Interviewer: What is the target?

Designer: A MerR-type helix-turn-helix domain-containing protein from an unclassified Candidatus Omnitrophota bacterium, possibly just one domain of it.

Interviewer: The target sequence is: MDDNLVSIEQLAKMLGVSTATINYYTNLGLFKVTDRRGNARLYQKDIAKKLHEQIRQLRKQGYSLRVIQERLDKGYSI

The starting antibody Fv is: VH: EVQLVESGAEVKKPGASVKVSCKASGYTFDRFPITWVRQAPGQGLEWMGWINALLDKTNYAQRLQGRVTMTTDTSTSTAYMELRSLRSDDTAVYYCARNKIIDPNSADNKRLPWGQGTLVTVSS VL: DIQMTQSPSSLSASVGDRVTITCRASQSISNELNWYQQKPGKAPKLLISAASRLMSGVPSRFSGSGSGTDFTLTISSLQPDDFATYYCQQTYSNKYTFGQGTKLEIK

Backbone model:
């Protein structure tokens, strides 16, 4: 539970991306802030890793983030 | 083998609530949204809503807004549908079904199983 | 909501017949249409997704076509196992809707 919650900086390091990328995915609704500790946003690392892997694979297949977001809003899964 | 197994039949009085469970096996549960569909006796299929556990998103049919809540328990691979303020016209078989993923060519989209159905009877 | 209208509501046919069932959407849904088969007392079975994509284990005598608003399910040579009720469903919007169903009976 608590060992699965990571800060945006920790998550960015784990995924090999910038915190700006994490922010962008969060703003699109592709990542979910699970909890907050003061001003710090906390993510569940297992969920975020799974989402990132699926997003990366779809991007590799030619799907834009906008298309991925639209499909999720229609009840598809990543 | 991918399976969805629903909870047993229920008999309820008007005004009560019912919570139907749908236990999934044979796949990564939180990868796929669960859709709930009901069918009143002798009637067609009525979509109730879907839940995406991974993104914590739900979407419900307009006529059920305010009466339905869909949840999941990822630790038990179980989806739940709760319908409140039951009426006699809520008598139906309630099905859960696994939705597809974005990749249309995935093998995961070639088998989209349904639960066996849960009869909920609402009578005074 | 996107309304889905099936026709006919019921159909009598003989083994070996070619059967066509249609589904019309109240607005364009691209190819985001499913076809289901349901037998009495059983859960629906997904036959076709994305208007024309045959699901695993579904006989090749079933086919789907169409895009936009008009869609067709065809059974090329009807078999005894095919007598059931058929439903179309759109998944284009975030609120799915089913057609009213088409009951296919033995003649």

Where is the site?

Designer: It spans target helices bearing Ile47, Leu51, Leu58 and Leu72, a loop around Lys32, and the tail from Gly75 to Ile78. Numbering is sequential along each chain, and antibody residues are marked VH or VL. All structures and binding outcomes here are computed, not measured in a laboratory.

Interviewer: The first trial swaps VH Asp30 to Glu, Arg31 to Ser, Ile101 to Asp and Ile102 to Ala. What happens?

Designer: Predicted binding is weaker, and no reliable pose emerges. In the start, VH Ile102 in CDR-H3 nestles among target Leu58, Ile68, Leu72 and Ile78. Alanine probably leaves that hydrophobic patch underfilled, but any of the swaps could be responsible.

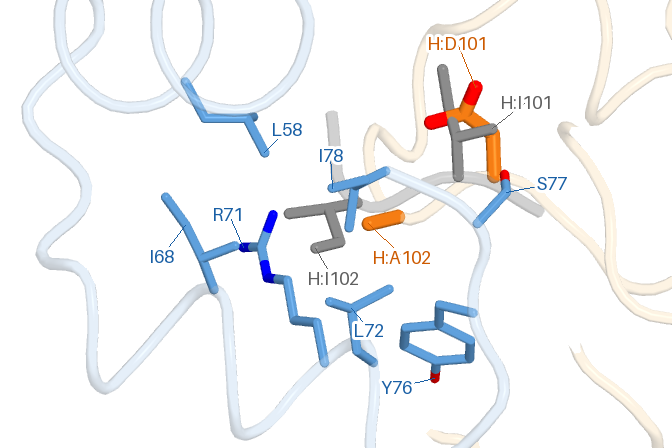
VH Ile101 to Asp and Ile102 to Ala near target Leu58, Leu72 and Ile78, with old side chains gray, new ones orange and target residues blue. Dashes in these pictures mark polar contacts in a single prediction; a bond that most other predictions lack is treated as absent in the text.

Interviewer: And VL Tyr92 to Trp, in CDR-L3?

Designer: Predicted affinity is essentially unchanged. Tyrosine's backbone hydrogen-bonds to target Lys74, which tryptophan only grazes, while VH Pro104 gains contact with target Tyr63. The starting design stays.

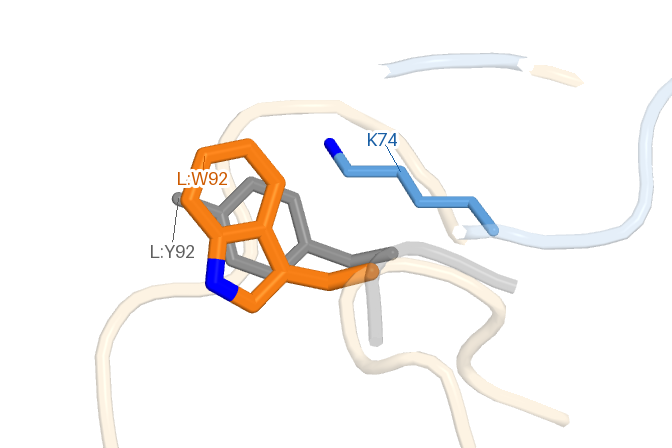
VL Tyr92 to Trp beside target Lys74.

Interviewer: What about VL Tyr96 to Arg, in the same loop?

Designer: The modelled interface improves, making this the best design so far. Arginine keeps the hydrogen bond to target Lys74's backbone but gives up the ring's packing there. VH Phe32 and Asn99 gain contact with the target's tail, though other contacts fade. A flexible, charged donor may suit that backbone better than a ring.

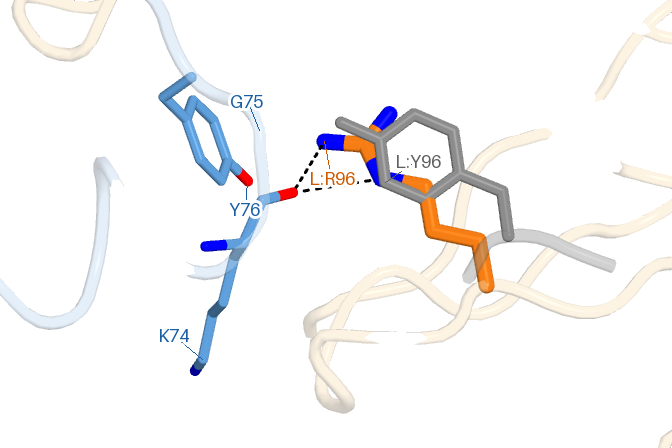
VL Tyr96 to Arg near target Lys74, Gly75 and Tyr76.

Interviewer: Next comes VH Asp56 to Glu, with VL Thr91 to Leu, Tyr92 to Lys and Arg96 to Leu.

Designer: That scores far below the best design so far, with no dependable pose. VH Asp56 normally rests against target Lys32, and the VL positions lie near target Lys74. Leucine cannot make VL Arg96's side-chain hydrogen bond, which is one possible cause among several.

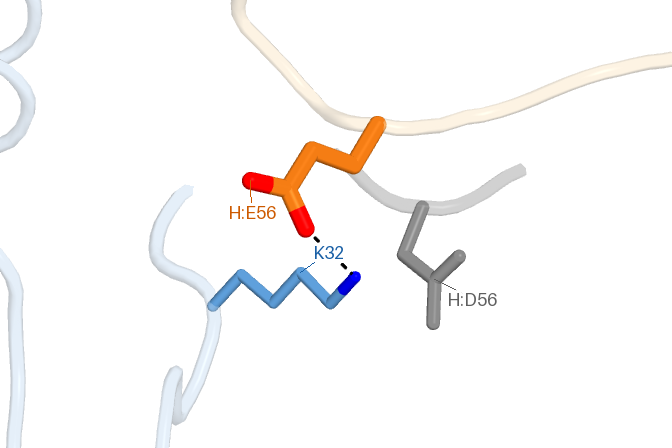
VH Asp56 to Glu beside target Lys32.

Interviewer: How does VH Trp50 to Tyr fare, in CDR-H2?

Designer: Predicted affinity decreases sharply. Both rings lie against target Asp73, Lys74 and Gly75, and tyrosine even adds a hydrogen bond to Asp73's backbone. The contacts don't explain the drop, though tryptophan's broader ring may cover this stretch better.

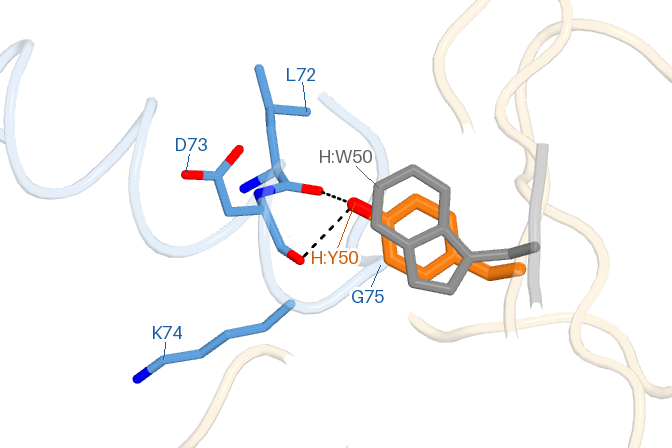
VH Trp50 to Tyr against target Asp73, Lys74 and Gly75.

Interviewer: And VH Pro33 to Ala, in CDR-H1?

Designer: Predicted binding is stronger, so the swap is carried forward. Proline leans on target Tyr76 and Ser77, whereas alanine hydrogen-bonds to Ser77 through its backbone. Proline has no backbone NH, so replacing it plausibly supplies a donor the tail can use.

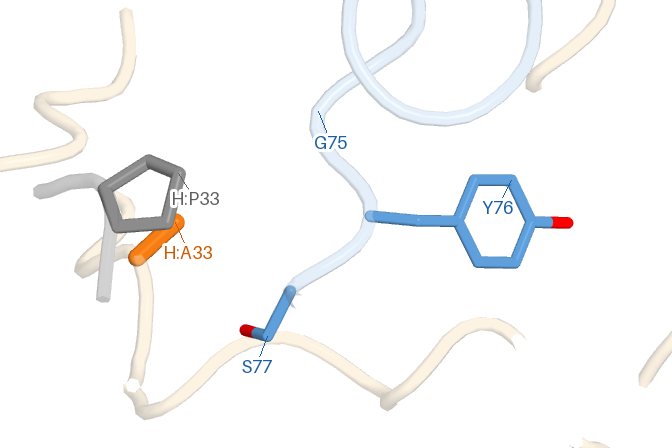
VH Pro33 to Ala near target Tyr76 and Ser77.

Interviewer: What follows from VH Asp30 to Glu, Asn52 to Leu and Ile101 to Ser, plus VL Asn94 to Gly?

Designer: Predicted affinity increases, and all four join the best design so far. The longer VH Glu30 retains the salt bridge to target Lys50 and also packs against it. VH Ser101 gives up isoleucine's packing on target Ser77 and Ile78, while VH Arg31 gains contact with target Gln54 and a backbone bond to Ile78. VH position 52 and VL position 94 only skim the target, before and after. No single swap can take the credit.

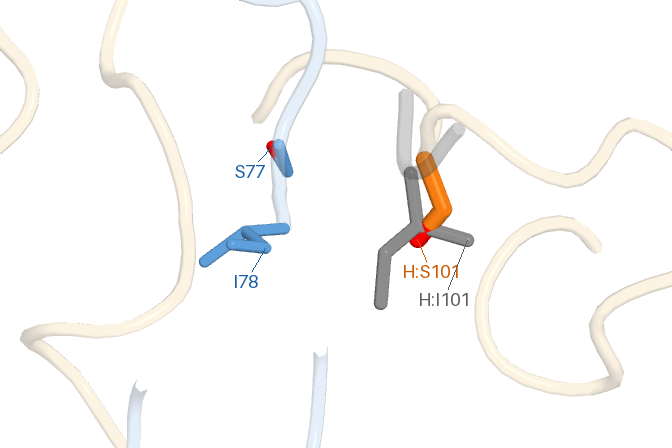
VH Ile101 to Ser beside target Ser77 and Ile78.

Interviewer: What does VH Asp103 to Asn do, in CDR-H3?

Designer: It scores about level and is not kept. Either residue hydrogen-bonds to target Gln61, so the charge seems dispensable. Asparagine adds packing on target Tyr63, but VH Leu55 and Ile102 lose touch with target Leu72 and Ile78, respectively.

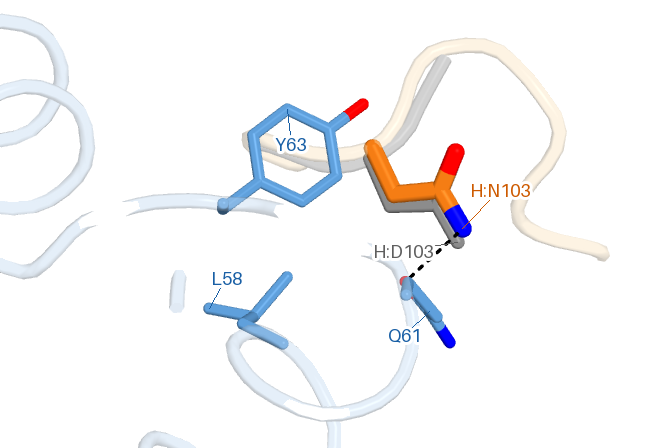
VH Asp103 to Asn near target Gln61 and Tyr63.

Interviewer: Suppose that swap comes with VH Arg31 to Ile, Phe32 to His and Lys100 to Arg?

Designer: The modelled interface deteriorates. VH positions 32, 100 and 103 keep their contacts, but Ile31 lacks arginine's side-chain hydrogen bond to target Ile78's backbone. VH Ile102 also loses its backbone bond to target Arg71. Position 31 is a suspect, though this trial cannot isolate it.

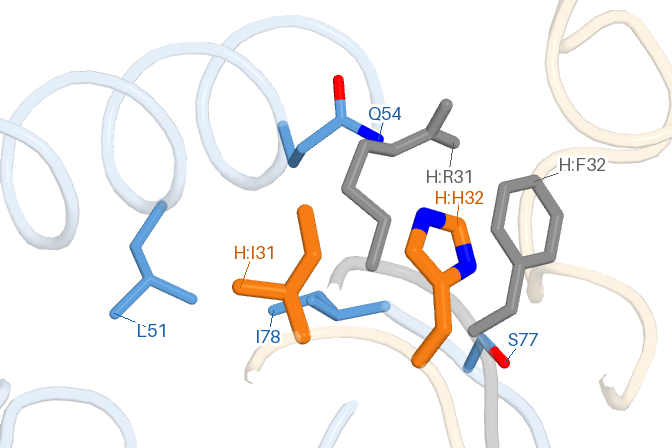
VH Arg31 to Ile and Phe32 to His near target Gln54, Ser77 and Ile78.

Interviewer: And VH Asn99 to Thr, in CDR-H3?

Designer: Predicted binding holds steady, and asparagine stays. Threonine drops the hydrogen bond to target Gly75's backbone but keeps its own backbone bond to Ser77. The side-chain bond apparently adds little.

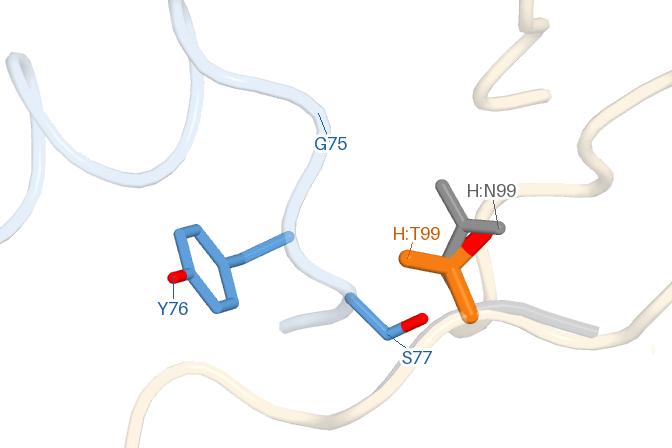
VH Asn99 to Thr near target Gly75 and Ser77.

Interviewer: What about VL Arg96 to Trp?

Designer: It scores below the best design so far. Tryptophan preserves the bond to target Lys74's backbone and extends packing from Gly75 to Lys74 and Tyr76, while VH Lys57 loses packing on target Asp73. Both aromatics tried here trail arginine, suggesting that flexibility or charge matters more than ring contact.

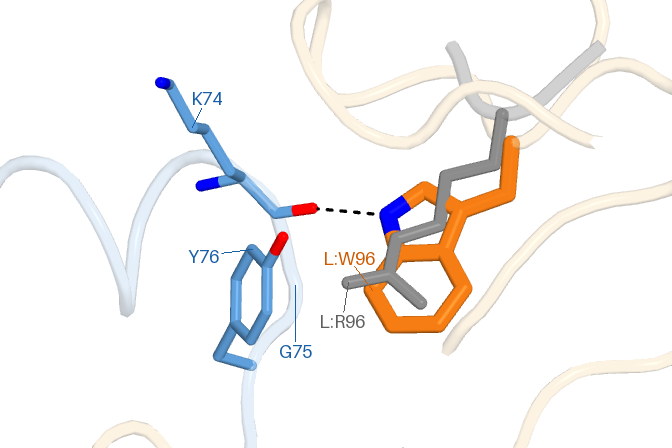
VL Arg96 to Trp near target Lys74, Gly75 and Tyr76.

Interviewer: How does VH Arg31 to Ile do alone?

Designer: Predicted affinity decreases. Isoleucine still packs against target Gln54 and Ile78 and keeps the backbone pairing, but its side chain cannot hydrogen-bond. VH Ile102 again loses its bond to target Arg71. Ile78 ends the target sequence, so arginine may suit the negative charge of that terminus.

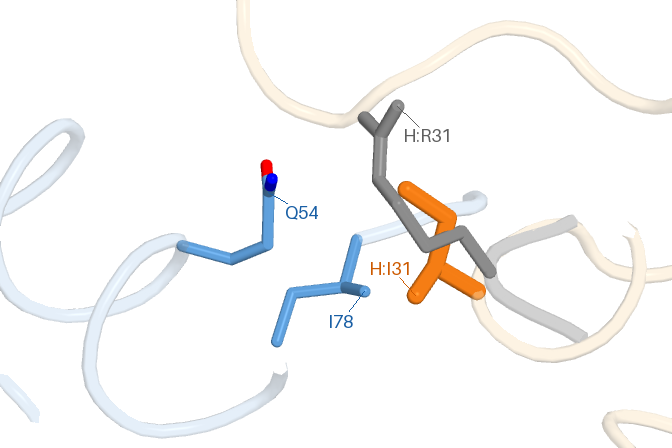
VH Arg31 to Ile beside target Gln54 and Ile78.

Interviewer: And its neighbour, VH Glu30 to Lys?

Designer: Here predicted binding is weaker. The salt bridge to target Lys50 disappears, and the new lysine reaches target Gln44 and Ile47 instead. Placing like charges together probably costs more than those contacts repay.

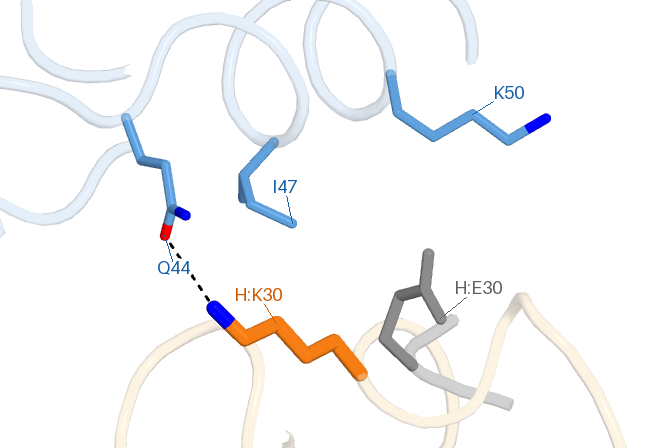
VH Glu30 to Lys near target Gln44, Ile47 and Lys50.

Interviewer: What happens with VH Asn99 to Leu?

Designer: Predicted affinity hardly moves, so it is not adopted. Leucine packs on target Gly75 instead of hydrogen-bonding to it, and VL Thr91 loses its bond to target Tyr76. Asparagine, threonine and leucine all share the backbone bond to target Ser77, which may explain the tolerance.

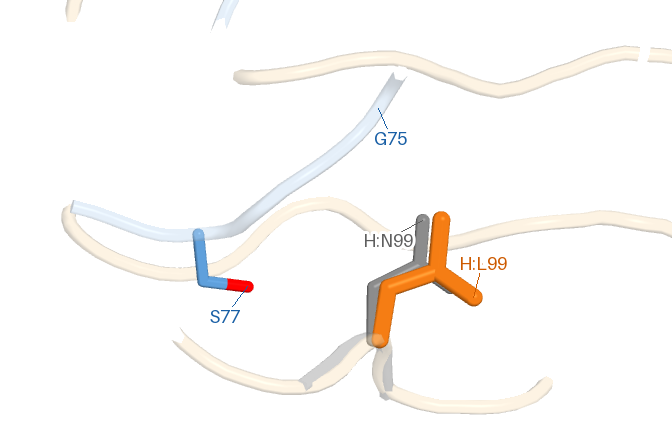
VH Asn99 to Leu beside target Gly75 and Ser77.

Interviewer: Now take VH Trp50 to Tyr, Leu54 to Tyr and Lys100 to Gln, with VL Gly94 to His.

Designer: The modelled interface deteriorates. VH Tyr54, in CDR-H2, trades leucine's contact with target Lys50 for Lys32 and Ile78, while VH Leu55 loses target Leu51. VH Gln100 keeps lysine's contacts, and VL His94 packs on target Lys74. VH Tyr50 again bonds to target Asp73's backbone. Its earlier showing makes it a likely contributor, but the others are not cleared.

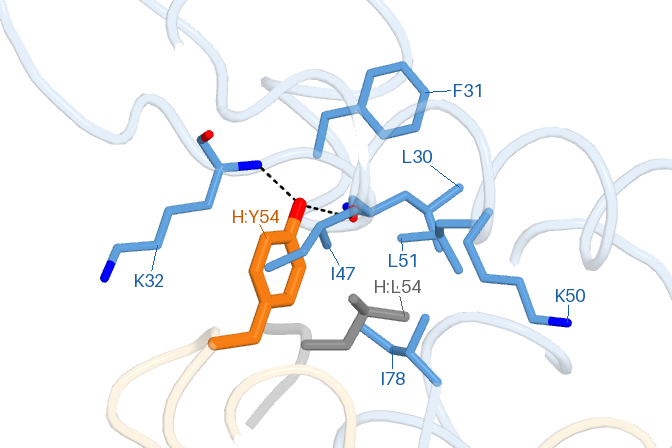
VH Leu54 to Tyr among target Lys32, Ile47, Leu51 and Ile78.

Interviewer: And VH Lys100 to Gly, in CDR-H3?

Designer: It scores much the same, and lysine stays. Packing on target Tyr76 goes, but the backbone pairing with Ser77 survives, so the main chain seems to do the work here.

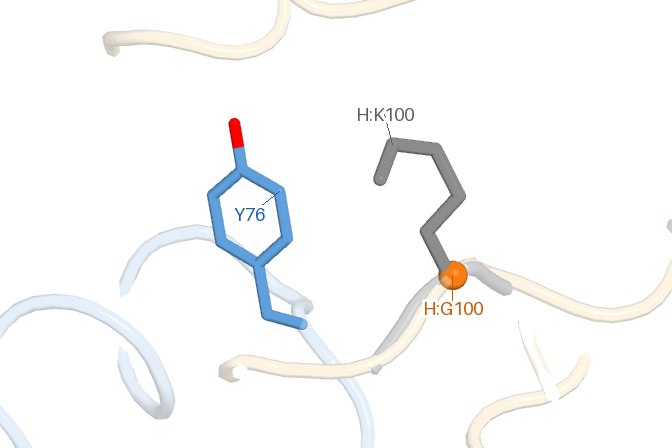
VH Lys100 to Gly beside target Tyr76.

Interviewer: Which design is best overall?

Designer: The one carrying VH Glu30, Ala33, Leu52 and Ser101 with VL Gly94 and Arg96. It scores far above the start, with a confidently predicted interface.

Its sequence is: VH: EVQLVESGAEVKKPGASVKVSCKASGYTFERFAITWVRQAPGQGLEWMGWILALLDKTNYAQRLQGRVTMTTDTSTSTAYMELRSLRSDDTAVYYCARNKSIDPNSADNKRLPWGQGTLVTVSS VL: DIQMTQSPSSLSASVGDRVTITCRASQSISNELNWYQQKPGKAPKLLISAASRLMSGVPSRFSGSGSGTDFTLTISSLQPDDFATYYCQQTYSGKRTFGQGTKLEIK

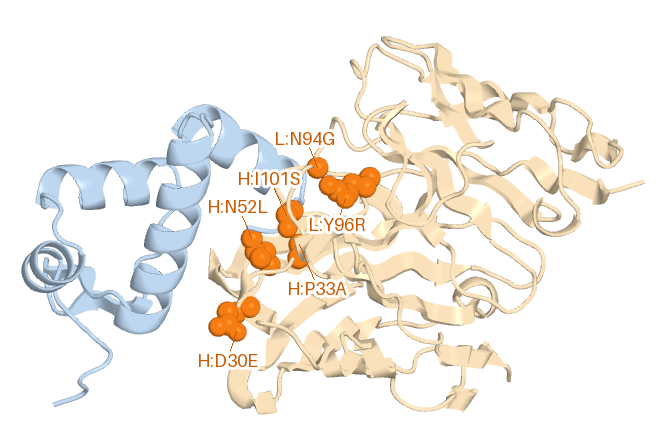
The whole final complex, with the target pale blue, the binder pale orange and side chains that differ from the start as orange spheres.

Interviewer: What does this target want from a binder?

Designer: The predictions favor backbone hydrogen bonds to target Ser77 from VH positions 33, 99, 100 and 102, with alanine over proline at 33 and some side-chain freedom at 99 and 100. VH Leu54, Leu55 and Ile102 cover the hydrophobic helix surfaces, although none is tested alone.

They also favor an acid at VH 30 facing target Lys50, arginine at VH 31 for Ile78, tryptophan at VH 50 over Asp73 to Gly75, and arginine at VL 96 for Lys74's backbone. VH Asp56, VH Lys57 and VL Glu32 complement the charges of target Lys32, Asp73 and Lys74.

The choices they disfavor are lysine at VH 30, isoleucine at VH 31, tyrosine at VH 50 and the aromatics tried at VL 96. Extra contacts alone do not guarantee stronger predicted binding.